# Substitutions in a minibinder against a Microbacterium peptidase M23 domain-containing protein

The target was a peptidase M23 domain-containing protein from Microbacterium.

Target sequence: MDVTAAVGTAVGAPADGVVAFQGVVVDRPVLTIRHADGLVSSFEPLESTLRAGDTVSRGQEIGRVSTGGHTAPGALHVGVRRDGEYINPMLLFGAVLRARLLPCCGT

Starting binder sequence: DIKEIRKKLEKLLKELKDNGIKGFMKDFKDLAKSIKGVNKVDVSLTEDSDNYYVNFIMASDEFFLFGWATMSKDGEVVSSDFEIRED

Co-folded model of the target and the binder:
């Protein structure tokens, strides 16, 4: 899933986790976080000072949108996998908000 | 072929417990050398008091691959996975 975000935009962790991968892959910085229940989130291009093994809390700043790869400037690629299979990232990012915030303007 | 690379890497990760971290790092680099067109290979090892953390990268003009393996100081594989993307 590609998200519109200006270069330099701070990105927060979608859930508690441990950094699994941080590095520059070809020409783009990548950060991957391992969460509970076999969930893994990935972010690129994302500059980060975190290292593999660092613990992060939900909402903690994990890095800033960068440039590189095939992603146009001002876009962040976000992927979520469970046990190796891609799932909708909104299941990880939006699940709590949906449970607590009912739509006020119905459809 | 990407399917063959995936199978070979999966085998290396399954063998990590038996062959150890240094064995995996060597075998990953050897796998990269066996693939025509690979122009970037990187394998790094870090550790803290509890675990070893291996990060690995392989890239060519047609694909890139990155992944990790975390092994406890007791020799247990805590976590491993990788991703291959085609361009």

All structures and outcomes here were computed, and designs were compared by predicted interface scores, not measured affinities.

## K40→E

The K40→E mutant scored about level with the starting design, which remained the current lead. In the binder's first strand, K40 had only grazed target V24 and V26, and the glutamate grazed V26 alone. Hydrogen bonds appeared elsewhere, from the binder's F82 backbone to target R81 and from binder R85 to target H77, without net benefit.

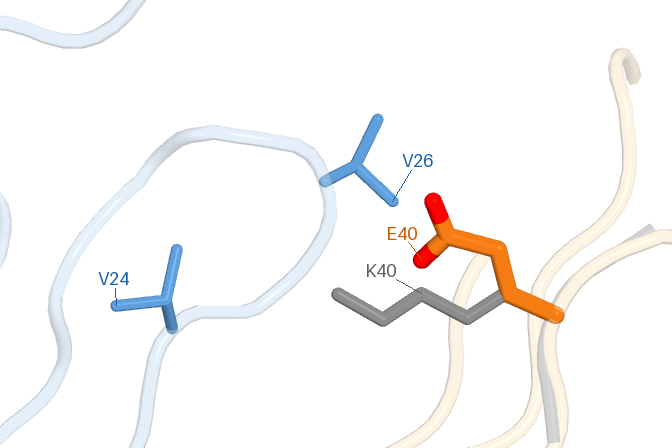
K40→E beside target V24 and V26, with the old side chain in gray, the new one in orange and target residues in blue. Dashes in these pictures mark polar contacts in a single prediction; the description keeps to bonds found in a majority of the models.

## R85→Y

With R85→Y, the modelled interface deteriorated. Binder R85, in the fourth strand, had formed a salt bridge with target E44, and the mutant could not be placed reliably. Tyrosine carries no positive charge, so loss of that pairing was the likely cause.

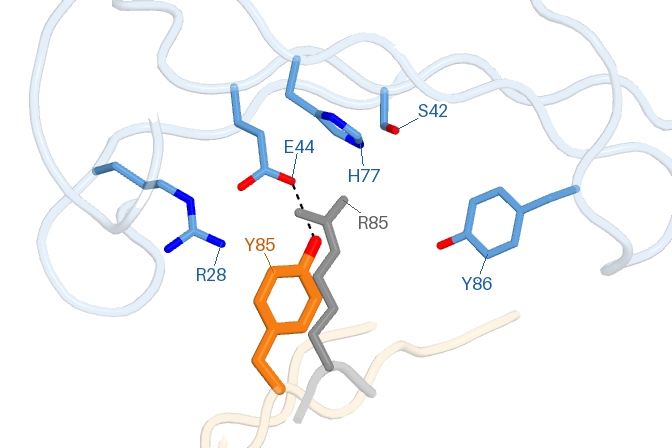
R85→Y near target R28, S42, E44, H77 and Y86.

## I57→K

The I57→K mutant was expected to be a much weaker binder than the current lead. From the binder's second strand, I57 had rested against target F21 and V25. No dependable arrangement emerged with lysine, whose charge would probably be costly to bury against this nonpolar patch.

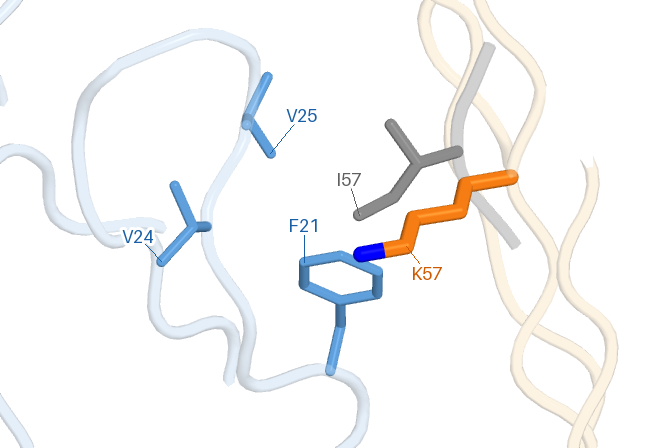
I57→K with target F21, V24 and V25.

## K40→L + I57→F + V78→Y

Combining K40→L + I57→F + V78→Y gave a mutant far inferior by the score. Its placement was uncertain. Binder K40 had been peripheral and V78 had only brushed target R34, whereas I57 had packed against target F21 and V25. A phenylalanine ring may have crowded that patch, but no substitution could be blamed individually.

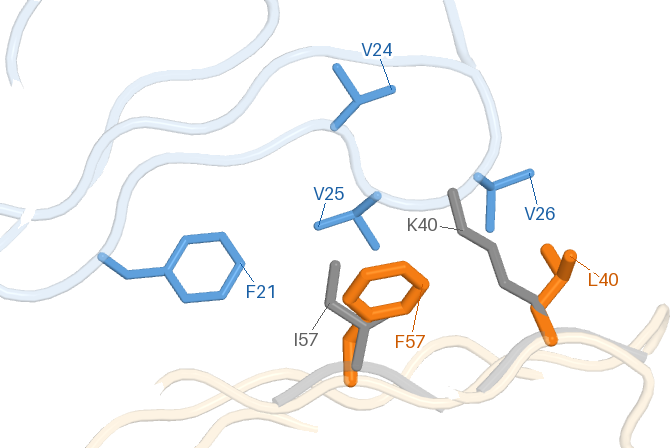
I57→F and K40→L, superimposed on the earlier design's pose, with target F21, V24, V25 and V26.

## N55→D

The substitution N55→D was expected to hurt severely. In the second strand, binder N55 had hydrogen-bonded to the target backbone at A20 and Q22 and lain against target F21; the mutant had no well-defined binding mode. Aspartate is similar in size but charged and unable to donate hydrogen bonds, which suggested that the amide itself mattered.

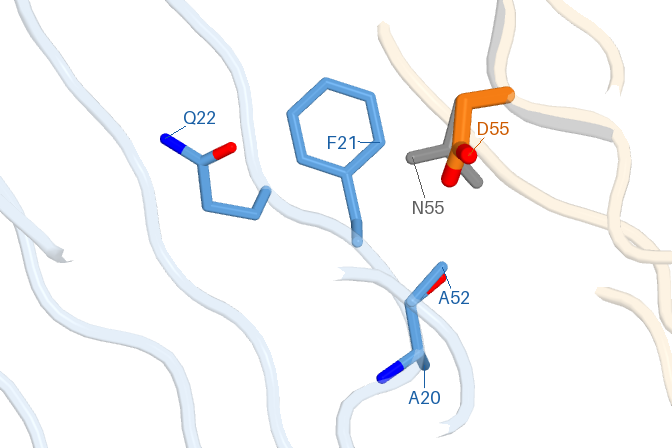
N55→D, overlaid on the earlier design's pose, with target A20, F21, Q22 and A52.

## F66→Y

The F66→Y mutant scored above the starting design and became the current lead. At this third-strand position of the binder, both rings packed against target F21, V25 and V30. Tyrosine preserved the aromatic surface and added a hydroxyl, but the unchanged contacts did not explain the gain.

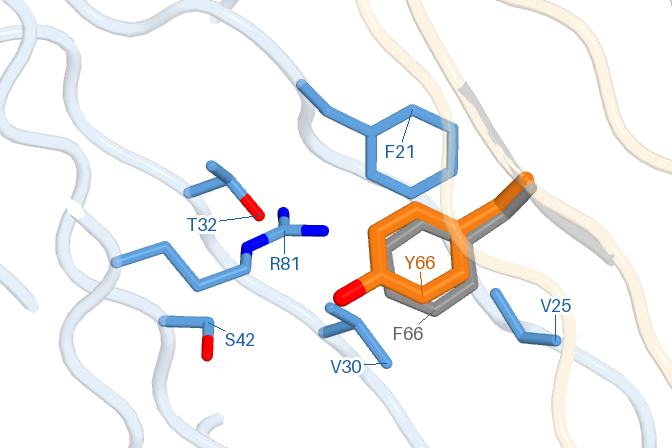
F66→Y among target F21, V25, V30, T32, S42 and R81.

## N55→V + W68→S + V78→Y

The modelled interface deteriorated sharply with N55→V + W68→S + V78→Y, and the binder's position became unclear. Valine could not reproduce the hydrogen bonds of binder N55, while serine lacked the broad ring with which binder W68 had covered target A20, F21, T32 and V40. Either loss could have contributed, as could the bulkier residue near target R34.

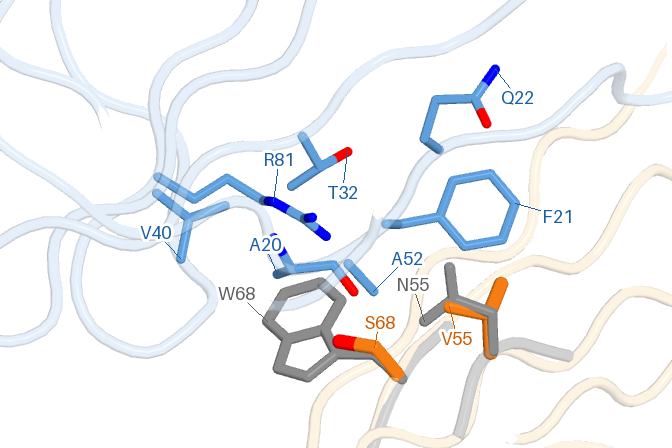
W68→S and N55→V, laid over the earlier design's pose, with target residues including A20, F21, Q22, T32 and V40.

## Y53→V

The Y53→V mutant scored far below the current lead. Binder Y53, in the second strand, had lain against target A52 and G53, and no trustworthy complex was obtained without it. Such small residues can offer a flat surface to a ring, which the short, branched valine probably could not cover.

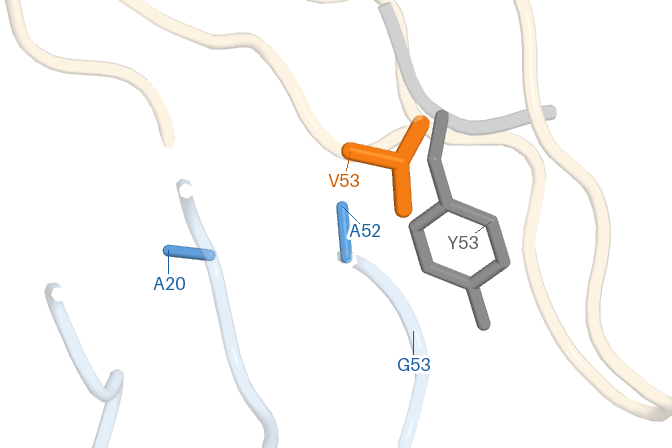
Y53→V beside target A20, A52 and G53.

## F64→E

With F64→E, the modelled interface improved greatly, and this mutant, retaining Y66, became the current lead. In the binder's third strand, F64 had packed against target V25, V26 and R28. Glutamate kept the V26 contact and formed a salt bridge with R28, suggesting that a complementary charge was worth more here than nonpolar bulk.

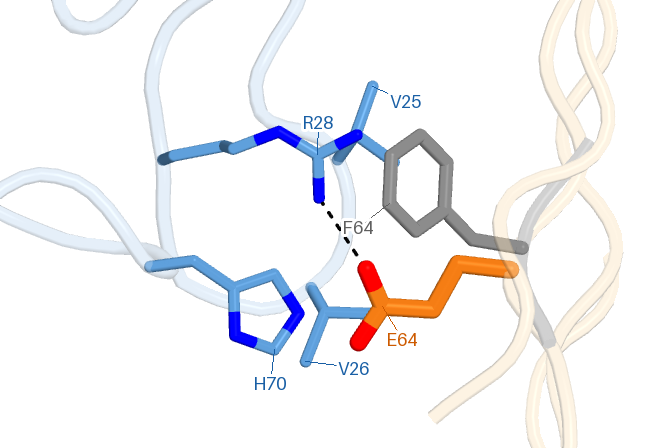
F64→E with target V25, V26, R28 and H70.

## Y66→W + E86→A + D87→H

The mutant Y66→W + E86→A + D87→H was superior by the score, and all three substitutions were carried forward. Binder W66 still met target F21 and V25, but no longer V30. Binder position 86 made no lasting contact before or after, and histidine at 87 gave up the aspartate's hydrogen bond to target H70.

Elsewhere, binder W68 lost contact with target F21, and binder E83 no longer lay close to the like-charged target E44. Reduced repulsion or the larger ring may have helped, but the contributions could not be separated.

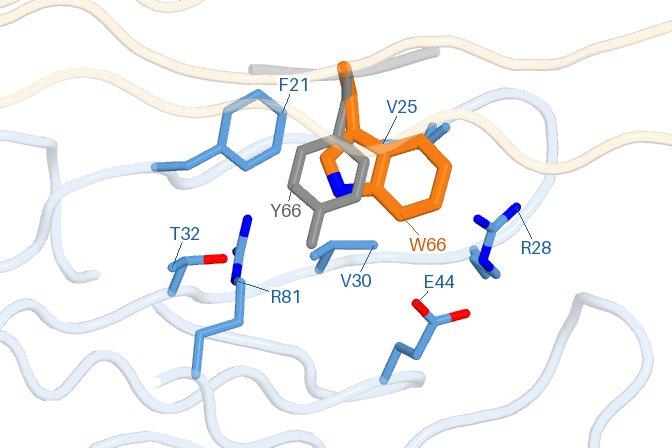
Y66→W amid target residues including F21, V25, V30 and E44.

## K40→G + W66→S + R85→G

Together, K40→G + W66→S + R85→G were expected to give a much weaker binder. No reliable geometry was found. The mutant lacked both the ring against target F21 and V25 and the charge paired with target E44, and glycines may also have destabilized the binder's strands.

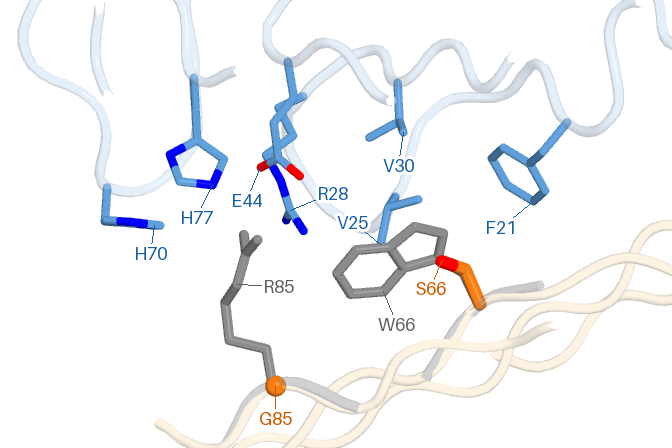
W66→S and R85→G, superimposed on the earlier design's pose, with target residues including F21, V25, R28 and E44.

## Y53→N + W68→R + R85→L

The Y53→N + W68→R + R85→L mutant scored far below the current lead and could not be positioned with confidence. Binder Y53 had covered target A52 and G53, binder W68 had contacted target A20, T32, V40 and R81, and binder R85 had paired with target E44. Removing both rings and the salt bridge plausibly explained the decline, though their shares were unknown.

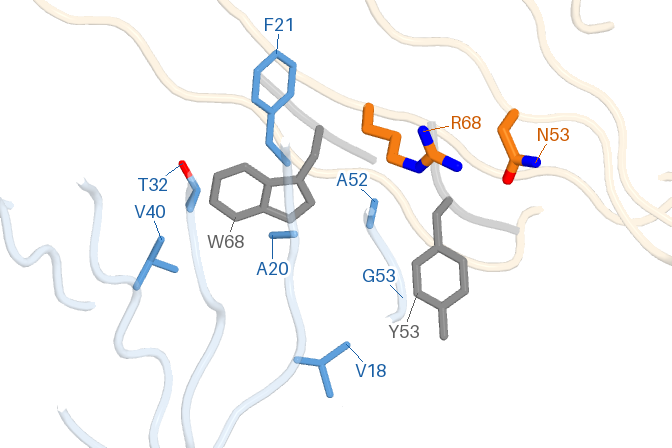
W68→R and Y53→N with target residues including A20, T32, V40, A52 and G53.

## E64→L

E64→L was expected to hurt greatly. Binder E64 had contacted target V26 and paired with R28, despite the target's acidic D27 nearby; leucine met only target V25. Binder I57 and S79 gained contacts with target V25 and R34, respectively, but binder N55 lost its hydrogen bond to target A20, and binder W68 its contact with target R81. As with phenylalanine, a nonpolar side chain seemed a poor replacement for the salt bridge.

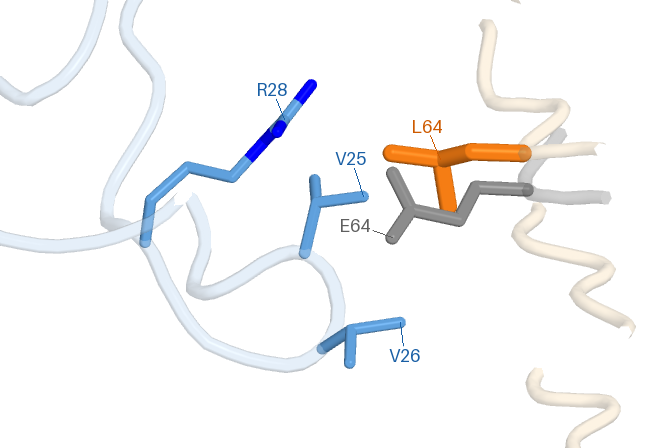
E64→L beside target V25, V26 and R28.

## F56→V + I57→G + E83→Y

With F56→V + I57→G + E83→Y, the design was far inferior by the score, and its binding mode was unresolved. Binder I57 had packed against target F21, which binder F56 had only skimmed. Binder E83 had lain against target R81 and Y86, forming a salt bridge with the former and a hydrogen bond with the latter. Lost packing, lost charge or a more flexible second strand could each have been responsible.

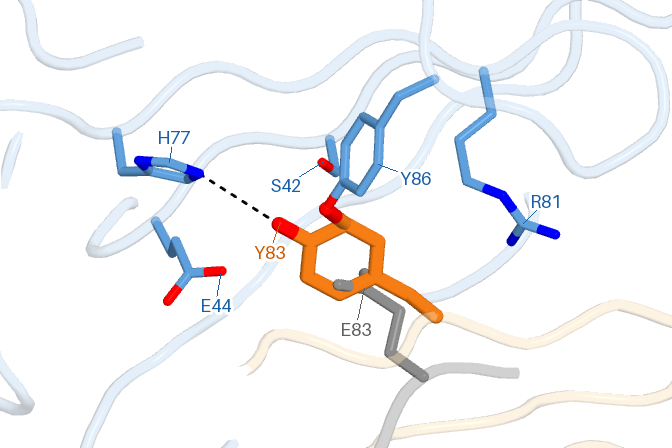
E83→Y near target S42, E44, H77, R81 and Y86.

## Y53→F

Y53→F left the score essentially unchanged and was not carried forward. Phenylalanine covered target A52 and G53 as tyrosine had. Set against the valine result, this implied that the ring mattered and the hydroxyl was dispensable.

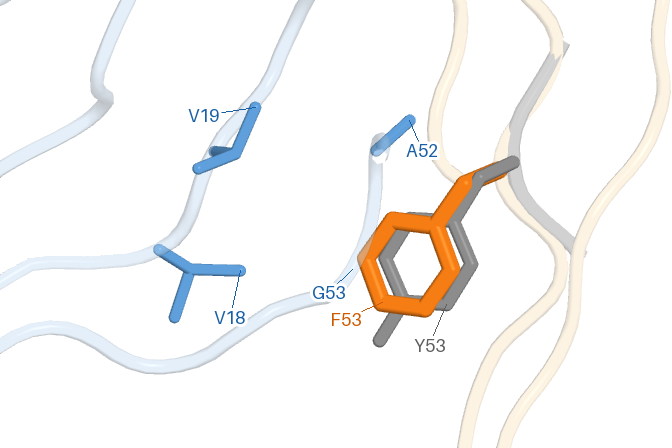
Y53→F with target V18, V19, A52 and G53.

## S49→K

The S49→K mutant scored on a par with the current lead, which was kept. Neither residue at this binder loop position made a persistent contact with the target, consistent with its tolerance of an added charge.

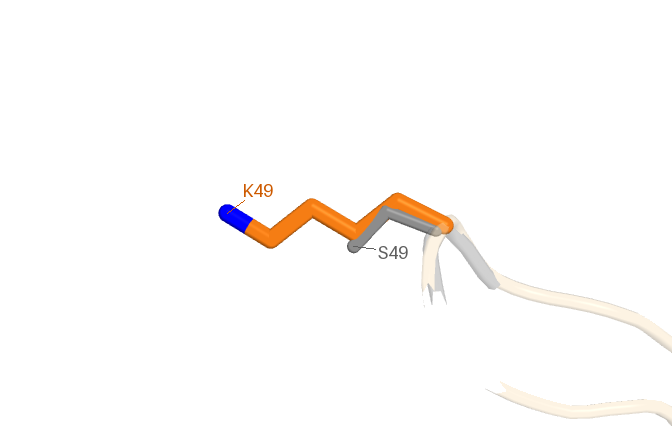
S49→K, with no target residue near enough to be drawn.

## The final design and the target's preferences

The best design carried F64→E + F66→W + E86→A + D87→H. It scored far above the starting design, and its interface was predicted with confidence.

Final binder sequence: DIKEIRKKLEKLLKELKDNGIKGFMKDFKDLAKSIKGVNKVDVSLTEDSDNYYVNFIMASDEFELWGWATMSKDGEVVSSDFEIRAH

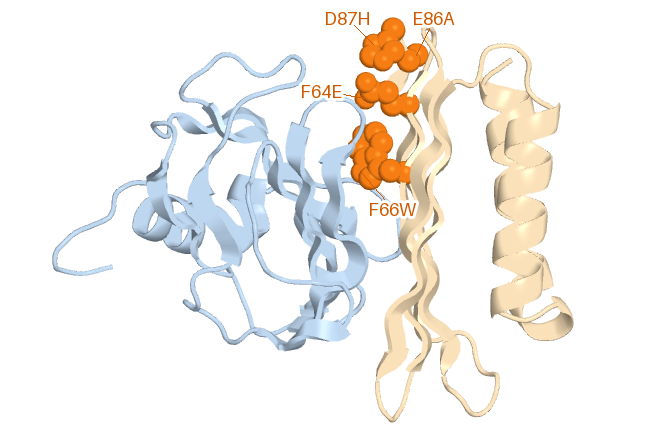
The whole final complex, with the target in pale blue, the binder in pale orange and side chains that differ from the start as orange spheres.

The predictions favored a binder sheet that met the target's nonpolar surface with suitably shaped side chains: tyrosine or phenylalanine at 53 over target A52 and G53, isoleucine at 57 against target F21, and tryptophan at 68 across target A20, T32, V40 and R81, although 68 was never varied alone. At binder position 66, facing target F21 and V25, tyrosine was preferred to phenylalanine, and tryptophan formed part of the best combination.

Among polar residues, the predictions favored binder N55 for hydrogen bonds to the target backbone, binder E64 opposite target R28, and binder R85 opposite target E44. Binder D81 and E83 also paired with target R81, though their individual value was not established. The changes to avoid, by these predictions, were a charge at binder position 55 or 57, a small side chain in place of an interface ring, a nonpolar residue at 64, and loss of the positive charge at 85.